# Engaging an Acidic Groove: A Nanobody Against the Antirestriction Protein ArdA

The target is the antirestriction protein ArdA from Rhodobacterales, possibly one domain of it. ArdA proteins mimic DNA and so block restriction enzymes. The structures and binding effects described here were all computed; none was measured.

Target sequence: MPSTAGQSDSTSLVLYAQPYDISATGFYFHDYAEYRSKAKTCRNAYGDPVEEYDLQFIDGEPIDCALAAAIGLTQANCKAFFEAVRSWDDDDDKLRVIIAVGDCGYSFDDSTKADDFDVDIYDVESFVELAQLFIDEGVFGSLGDLPYAYIDFQAIARDLTIDYSELEIDGRTIIYRCG

Starting nanobody: QVQLQESGGGLVMTGGSLRLSCAVSGRTSIINSMAWFRQAPGKEREFVSGMRWKGGKTYSADSVKDRFTISRDKTKNTVYLQMNSLKPEDTAVYYCAARTILGILSRASASDFFYWGQGTQVTVSS

Co-folded model of the target and the binder:
Amino acid sequence: MPSTAGQSDSTSLVLYAQPYDISATGFYFHDYAEYRSKAKTCRNAYGDPVEEYDLQFIDGEPIDCALAAAIGLTQANCKAFFEAVRSWDDDDDKLRVIIAVGDCGYSFDDSTKADDFDVDIYDVESFVELAQLFIDEGVFGSLGDLPYAYIDFQAIARDLTIDYSELEIDGRTIIYRCG
Amino acid sequence: QVQLQESGGGLVMTGGSLRLSCAVSGRTSIINSMAWFRQAPGKEREFVSGMRWKGGKTYSADSVKDRFTISRDKTKNTVYLQMNSLKPEDTAVYYCAARTILGILSRASASDFFYWGQGTQVTVSS
């Protein structure tokens, strides 16, 4: 039996399986094995098995809630969702996937890796801050002798909104560009 | 806006330990990740170890992962590289660097880092 070293406790993650059959009672679950076990025994008021559920994120880390929303959590991707939450212990990897899948049109499945996507992401609080960052880093090339005080950062910030988008997640403002 | 200052380099015997420090100042809120790079004479600058600024997740190159540990003191805005079991091949100038783009920590390229310290020499004698 393999060691449990490096495996995180997921008891803080709570999902709910809501049967589409209104005569059946739903159940809470915390990992994929529990989902399989409880779904196997779920019956409606007539004793018939319940096979279709609306899966709902109830409680857990804000980043995992955003991941569930980005992938459109369903019975079909539920296993992959739990595996991603368990194996991606870097919130920034989860954030890349959230943006790529939720906003940039990439697909999510069992083979998805955080580095599969061509997205540029910045932790900045505004487009003016992004403009300042890009000037400082030379993204627009050399500006020669132009003093910093003469740069119209508001105009640059407006131009950046053509290619860049903004979102807020887990108290962080994120500005990103799809590739 | 971000300034980096390394310290702690020096001469050490094979098998010894050394702790490098990197003082971080300026607009630290824009930093996504910090890394240590090293450059031996005649060689290209290579990634040693990196960490997320906010989340603290770390990654180290395979050649050093069992011997070097990157860490951070949030109260001092200081990043450390603890180097144990040093070998002569660890001799290099070590650089602290900062990256603002949210990239993959395990695939950090020197070209993604805009902010660099001046470097600190580490020499491991046999």

Residues are numbered sequentially along each chain, not by an antibody scheme.

The modelled starting nanobody sat against a strongly acidic surface of ArdA, using all three CDRs. In CDR1, Arg27 formed a salt bridge with target Asp136, and Asn32 hydrogen-bonded to target Asp92. In CDR2, Arg52 faced target Asp90, Asp92 and Asp93, while Lys54 and Lys57 paired with target Asp123 and Asp89. CDR3 supplied the core: Leu102 lay against target Asp92, Arg96 and Ile121, and its backbone hydrogen-bonded to the latter two. Nearby, Ile104 touched target Arg96, Ala114 and Asp115, Arg107 paired with Asp115, and Thr100 and Phe114 reached Glu137.

## 1. p.Ile30Asn/p.Ile101Arg

This mutant joined a CDR1 change to a CDR3 change. It was predicted to stabilize the complex strongly and became the best design so far. Ile30 had only grazed target Leu133, whereas Asn30 hydrogen-bonded to Glu129. Ile101 had lain against target Asp120 and Tyr122; Arg101 kept Tyr122 and formed a salt bridge with Asp120. The likely reason is that polar and charged side chains suit this acidic surface better than isoleucine, though the two changes were not separated.

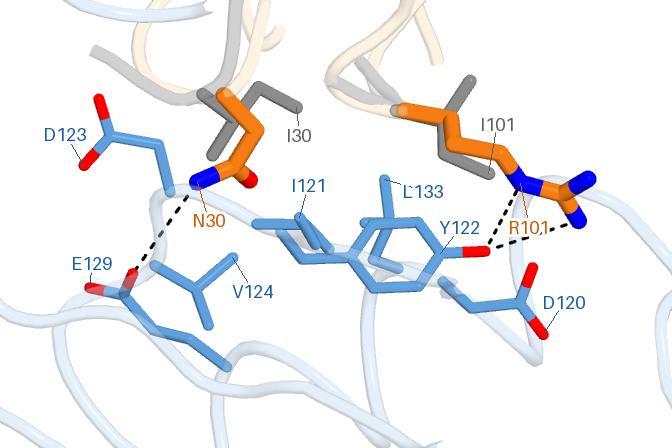
Close-up of p.Ile30Asn/p.Ile101Arg near target Asp120, Tyr122, Glu129 and Leu133, with old side chains gray, new ones orange and target residues blue. In every panel, a dashed line is a polar contact in that particular model; the discussion ignores those that don't recur across predictions.

## 2. p.Asn32Leu/p.Gly56Ser

The changes fell in CDR1 and CDR2. Predicted binding was far weaker, so neither was carried forward. Asn32 had hydrogen-bonded to target Asp92; Leu32 instead lay against Tyr122 and Asp123. Ser56 added only a faint touch on target Asp89 and Asp90, and Lys57 shifted its salt bridge from Asp89 to Asp93. Leucine cannot replace a polar contact to an aspartate, which probably contributed to the loss.

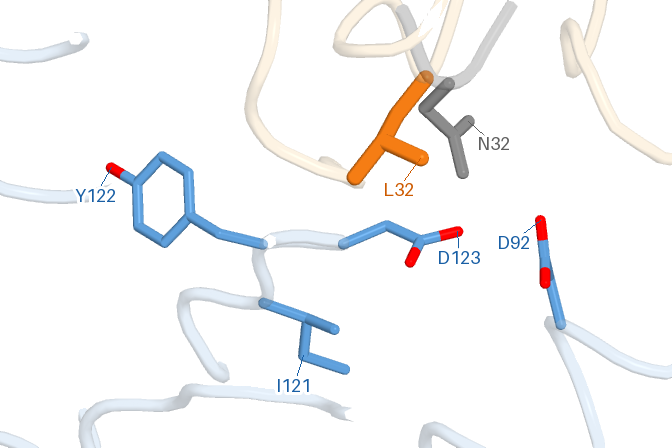
Close-up of p.Asn32Leu near target Asp92, Tyr122 and Asp123.

## 3. p.Asn32Leu/p.Ala110Pro/p.Phe114Tyr

Here the same CDR1 change accompanied two in CDR3. The mutant was predicted to destabilize the complex severely, and the best design so far stayed in place. Its own binding mode could not be modelled reliably, so only the contacts at risk are known: Asn32 with target Asp92, and Phe114 with target Glu137. Ala110 had no steady contact. Losing the polar group at 32 may again have mattered, but the three changes cannot be told apart.

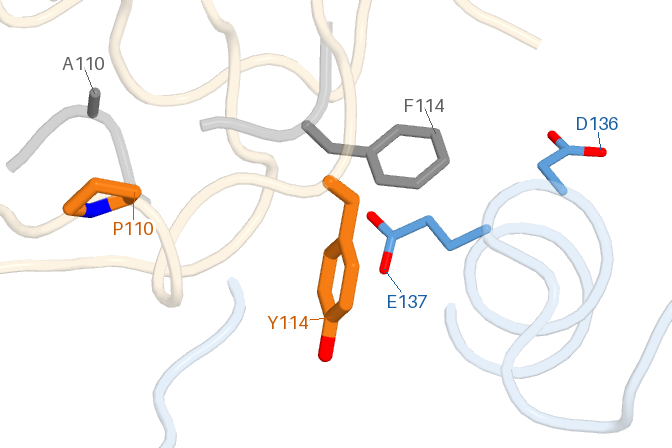
Close-up of p.Ala110Pro/p.Phe114Tyr near target Asp136 and Glu137.

## 4. p.Asn30His/p.Gly103Leu/p.Phe114Tyr

One CDR1 change was combined with two in CDR3. Predicted binding was stronger, and this mutant became the best design so far. Asn30 had made a hydrogen bond to target Glu129; His30 gave that up for broader packing against Val124, Glu129 and Leu133. Residue 103 still only brushed target Arg96, and Tyr114 stayed against Glu137 as Phe114 had. Arg107 lost its salt bridge with Asp115, so the gain had to outweigh a cost. The larger, aromatic His30 is a plausible source.

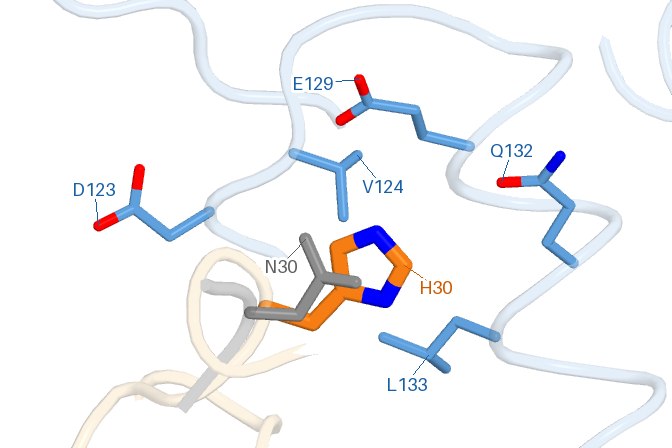
Close-up of p.Asn30His near target Val124, Glu129 and Leu133.

## 5. p.Thr100Asn/p.Arg101Ser

Two neighbouring CDR3 residues were changed. The mutant was predicted to bind far more weakly and was set aside. Thr100 had packed on target Leu133 and hydrogen-bonded to Glu137, while Arg101 had paired with Asp120 and lain against Tyr122. No dependable arrangement was predicted for the replacements. Serine is short and uncharged, so it could not restore the salt bridge to Asp120, which probably explains part of the drop.

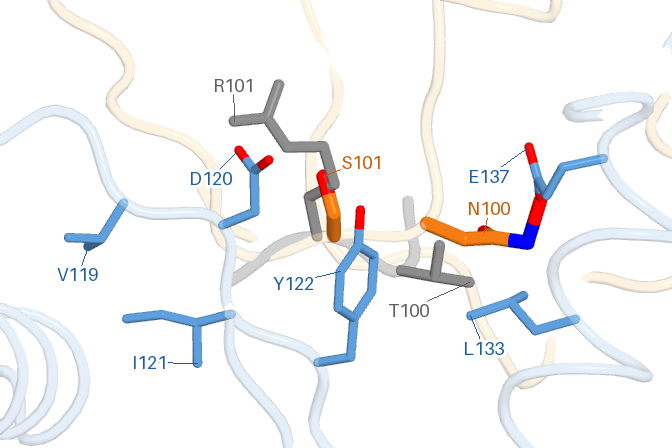
Close-up of p.Thr100Asn/p.Arg101Ser near target Asp120, Tyr122, Leu133 and Glu137.

## 6. p.Lys54Arg/p.Leu102Tyr/p.Tyr114Glu

This mutant altered one CDR2 and two CDR3 positions. It was predicted to destabilize the complex strongly, leaving the best design so far unchanged. Lys54 had paired with target Asp123, Leu102 had packed among Asp92, Arg96 and Ile121, and Tyr114 had rested on Glu137. The model did not settle on how the new residues sat. Glu114 would bring a negative charge towards target Glu137, a likely source of repulsion, though the other changes may have contributed.

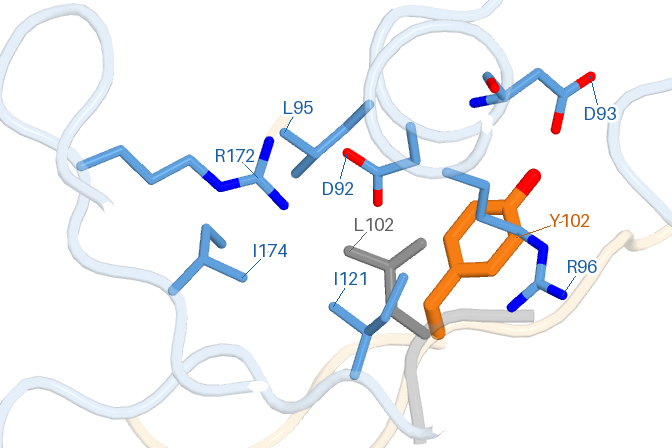
Close-up of p.Leu102Tyr, laid onto the earlier design's pose, near target Asp92, Arg96 and Ile121.

## 7. p.Arg52Leu/p.Leu102Asn/p.Ile104Phe

One CDR2 change met two in CDR3. Predicted binding was much weaker, and none of the three was kept. Arg52 had formed salt bridges with target Asp90, Asp92 and Asp93; Leu102 had held its central place; Ile104 had touched Asp93, Ala114 and Asp115. The new contacts could not be predicted with confidence. Uncharged Leu52 could not answer three aspartates, a probable part of the loss, but the result does not judge Phe104 on its own.

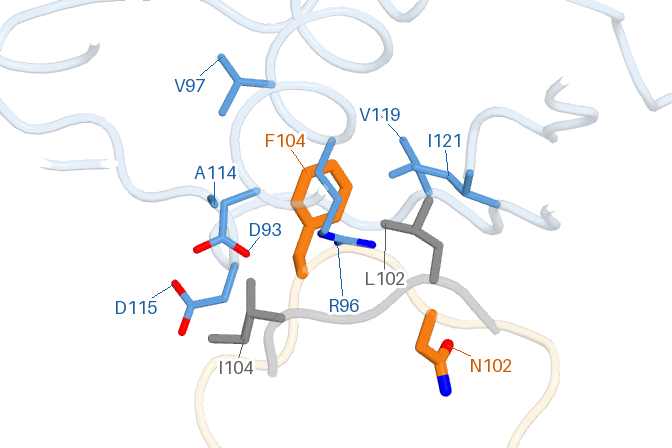
Close-up of p.Leu102Asn/p.Ile104Phe, laid onto the earlier design's pose, near target Arg96, Ala114, Asp115 and Ile121.

## 8. p.Arg52Lys/p.Arg101Leu

Both changes replaced an arginine, one in CDR2 and one in CDR3. The pair was predicted to destabilize the complex strongly, so the best design so far was retained. Arg52 had served target Asp90, Asp92 and Asp93, and Arg101 had paired with Asp120 beside Tyr122. The mutant's pose was too uncertain to describe. Lysine preserves the charge at 52, but leucine removes it at 101, so the lost partner for Asp120 is the simpler explanation.

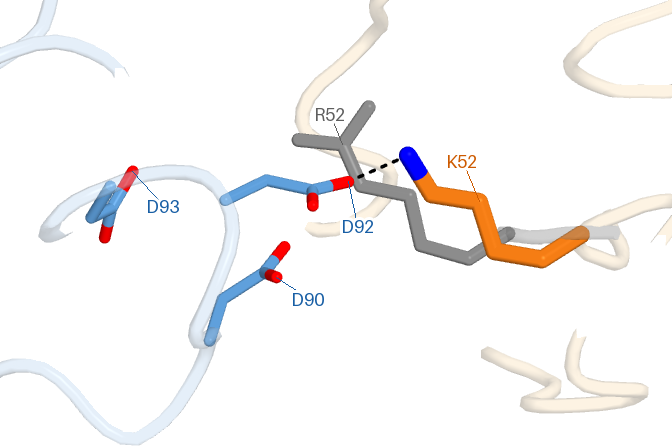
Close-up of p.Arg52Lys near target Asp90, Asp92 and Asp93.

## 9. p.His30Tyr/p.Tyr115Arg

A CDR1 change was paired with one in CDR3. Predicted binding was essentially unchanged, and the best design so far was not replaced. His30 had packed on target Val124, Glu129 and Leu133; Tyr30 packed on Leu133 and Asp136 and hydrogen-bonded to Asp136. Tyr115 had packed on and hydrogen-bonded to Glu137, whereas the Arg115 side chain hydrogen-bonded to the backbone of Asp136. The new polar contacts appear to have offset those given up.

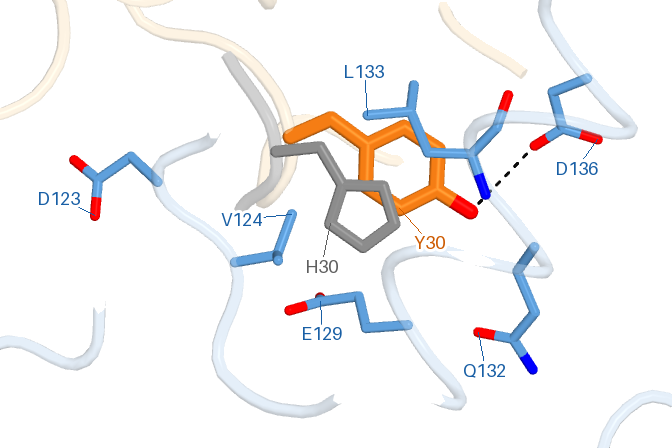
Close-up of p.His30Tyr near target Val124, Glu129, Leu133 and Asp136.

## 10. p.His30Leu/p.Ile104Val

These changes in CDR1 and CDR3 left predicted binding about where it was, so the mutant was not adopted. Leu30 kept the packing of His30 on target Val124 and Leu133 but lost Glu129. Val104 touched the same residues as Ile104: Asp93, Ala114 and Asp115. The backbone of Leu105 also gained a hydrogen bond to Asp93. Isoleucine and valine are similar in shape and polarity, which fits the small effect.

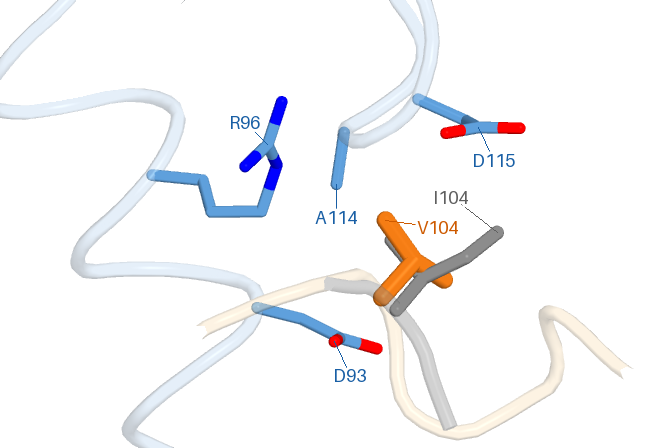
Close-up of p.Ile104Val near target Asp93, Ala114 and Asp115.

## 11. p.Ser29Asn/p.Lys57Ile/p.Thr100Pro

Each CDR received one change. The mutant was predicted to bind far more weakly, and the best design so far stood. Ser29 had merely skimmed target Asp123, but Lys57 had paired with Asp89 and packed on Asp90, and Thr100 had hydrogen-bonded to Glu137 and packed on Leu133. The replacements had no trustworthy modelled positions. Neither isoleucine nor proline has a polar side chain to renew those contacts, a likely reason for the loss.

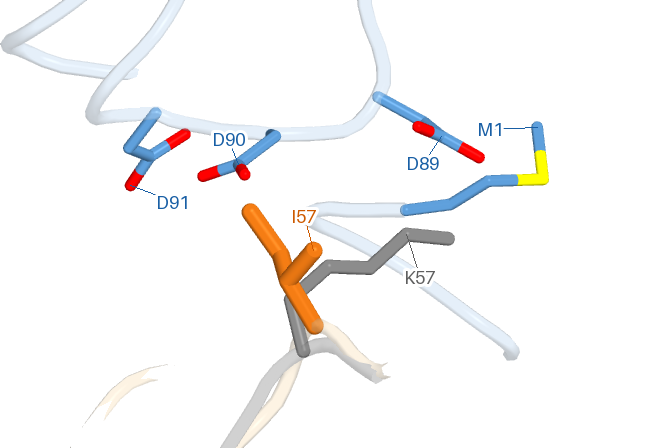
Close-up of p.Lys57Ile, laid onto the earlier design's pose, near target Asp89 and Asp90.

## 12. p.Arg52Lys/p.Tyr114Arg/p.Tyr115Phe

The lysine change at 52 returned, now with two CDR3 changes. Predicted binding was weaker, and the mutant was dropped. Arg52 had engaged target Asp90, Asp92 and Asp93; Lys52 held only Asp92. Arg114 still packed on Glu137, as Tyr114 had. Phe115 kept its packing there but lost the hydrogen bond, as expected without tyrosine's hydroxyl. The narrower reach at 52 and the missing bond at 115 both fit the result, without showing which weighed more.

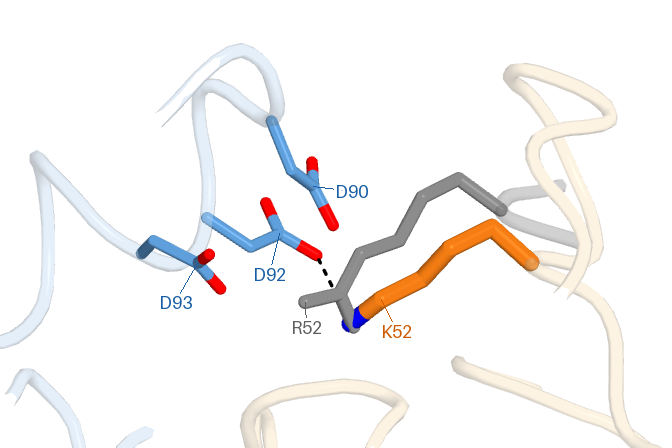
Close-up of p.Arg52Lys near target Asp90, Asp92 and Asp93.

## 13. p.Arg27Ile/p.His30Tyr/p.Leu102Phe

Two CDR1 changes accompanied one in CDR3. The mutant was predicted to destabilize the complex, and the best design so far was kept. Arg27 had paired with target Asp136, hydrogen-bonded to Tyr148 and packed on Gln132; Ile27 only grazed Asp136. Tyr30 did hydrogen-bond to Asp136, and Phe102 spread further, reaching Leu95, Asp123 and Ile174. Even so, Asn32 lost its hydrogen bond to Asp92. The missing charge at 27 probably cost more than the added packing returned.

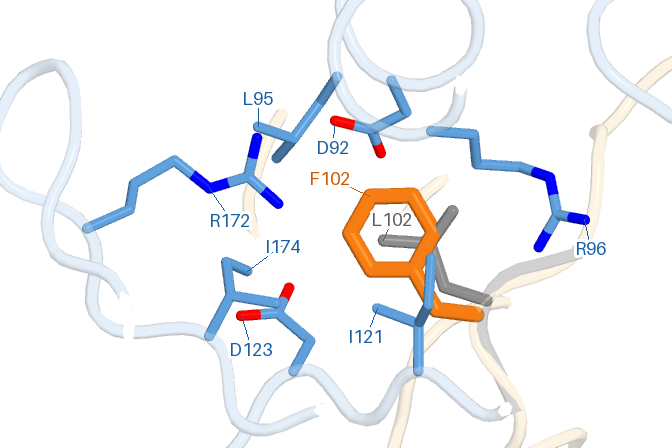
Close-up of p.Leu102Phe near target Leu95, Arg96, Ile121 and Ile174.

## 14. p.Arg27Tyr/p.Leu103Arg

This mutant changed CDR1 and CDR3. Predicted binding was far weaker, and neither change was carried forward. Arg27 had bridged to target Asp136 and hydrogen-bonded to Tyr148, but Tyr27 scarcely met Glu129. Leu103 had sat lightly by target Arg96; Arg103 placed a like charge near it. Tyr115 also lost its hydrogen bond to Glu137. Both changes made the charge pattern less favourable, a likely cause that cannot be divided between them.

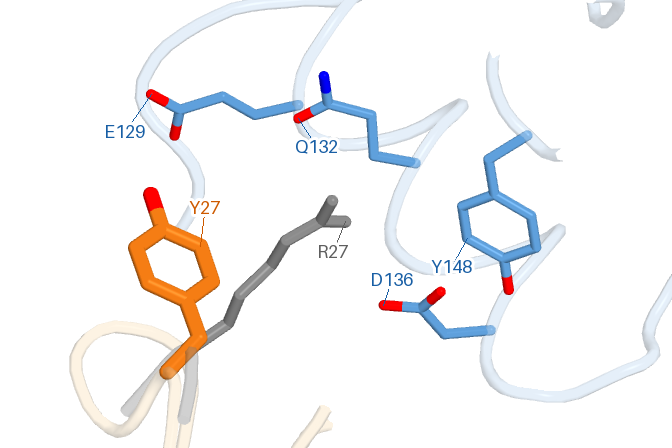
Close-up of p.Arg27Tyr near target Glu129, Gln132, Asp136 and Tyr148.

## 15. p.Arg52Leu/p.Ile104Leu

One CDR2 change was joined to one in CDR3. The complex was predicted to be strongly destabilized, so the best design so far remained. Arg52 had bridged target Asp90, Asp92 and Asp93, and Ile104 had packed on Asp93, Ala114 and Asp115. How the mutant would sit was left unresolved. Since Leu104 is close to isoleucine in size and polarity, the lost charge at 52 is the likelier culprit.

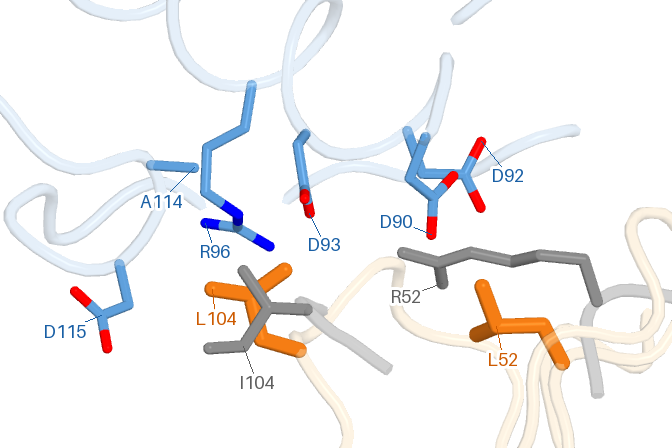
Close-up of p.Arg52Leu/p.Ile104Leu near target Asp90, Asp92, Asp93, Ala114 and Asp115.

## 16. p.Lys57Asn/p.Ile104Phe

Again CDR2 and CDR3 were changed together. Predicted binding was stronger, and this mutant became the best design so far. Lys57 had paired with target Asp89; the Asn57 side chain instead hydrogen-bonded to the backbone of Asp89 and still packed on Asp90. Phe104 reached well beyond Ile104, touching Trp88, Asp93, Arg96, Val97, Ala114, Asp115 and Phe117, and its backbone hydrogen-bonded to Asp115. Arg101 and Arg107 now lay near target Arg96, a possible cost. The larger aromatic surface at 104 probably helped.

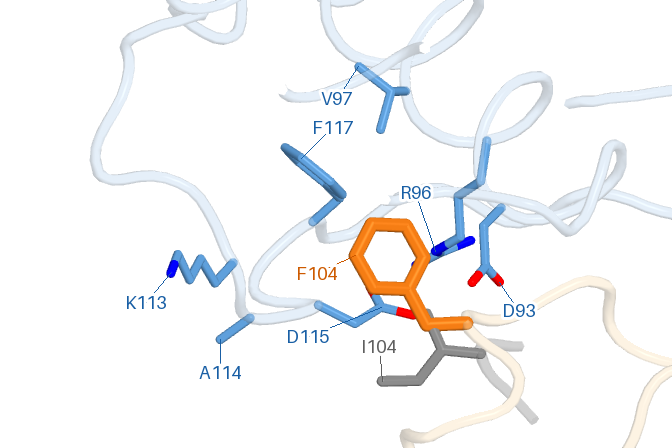
Close-up of p.Ile104Phe near target Arg96, Val97, Ala114, Asp115 and Phe117.

## 17. p.Leu102Phe/p.Leu105Pro

Both changes lay in CDR3. The mutant was predicted to destabilize the complex strongly and did not displace the best design so far. Leu102 had packed on target Asp92, Arg96 and Ile121 with backbone hydrogen bonds to the last two, and the backbone of Leu105 had hydrogen-bonded to Asp93. No reliable pose emerged. Proline constrains the backbone, so it may have disturbed a loop that depends on backbone contacts.

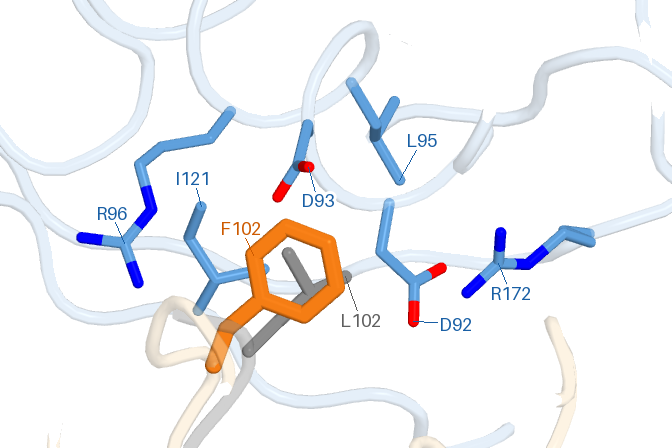
Close-up of p.Leu102Phe near target Asp92, Arg96 and Ile121.

## What this target wants from a binder

The overall best was the mutant from section 16, predicted to bind far more strongly than the starting nanobody.

Final sequence: QVQLQESGGGLVMTGGSLRLSCAVSGRTSHINSMAWFRQAPGKEREFVSGMRWKGGNTYSADSVKDRFTISRDKTKNTVYLQMNSLKPEDTAVYYCAARTRLLFLSRASASDFYYWGQGTQVTVSS

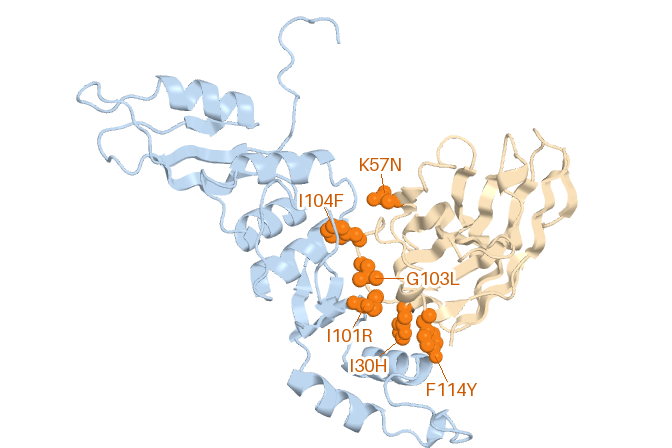
The whole final complex, with the target pale blue, the binder pale orange and the side chains that differ from the start shown as orange spheres.

The predictions favor a positively charged rim around a compact, largely nonpolar CDR3 core. Arginine suits binder positions 27, 52 and 101, facing target Asp136, the Asp90, Asp92 and Asp93 cluster, and Asp120. Every replacement tried at 27 and 52, and every one made after arginine entered at 101, came in a mutant with weaker predicted binding. Lysine at 52 was no exception, so charge alone may not suffice there.

Polar side chains seem best at 32, 57 and 100, near target Asp92, Asp89 and Glu137. Position 57 need not be charged, since asparagine was accepted there, but isoleucine appeared only in a much weaker mutant. At 102, leucine is the safest choice: tyrosine, asparagine and phenylalanine all came with losses. At 104, phenylalanine offers wide contact, though it succeeded only where Arg52 and Leu102 were intact. Position 30 is more forgiving: histidine, leucine and tyrosine each appeared in a mutant that matched or improved on its reference.

Tyrosine at 114 and 115 fits beside target Glu137, while glutamate at 114 is best avoided. Proline at 100, 105 or 110 and extra positive charge at 103, close to target Arg96, also look unwise. These lessons remain provisional, because every mutant combined at least two changes and no single change was tested alone.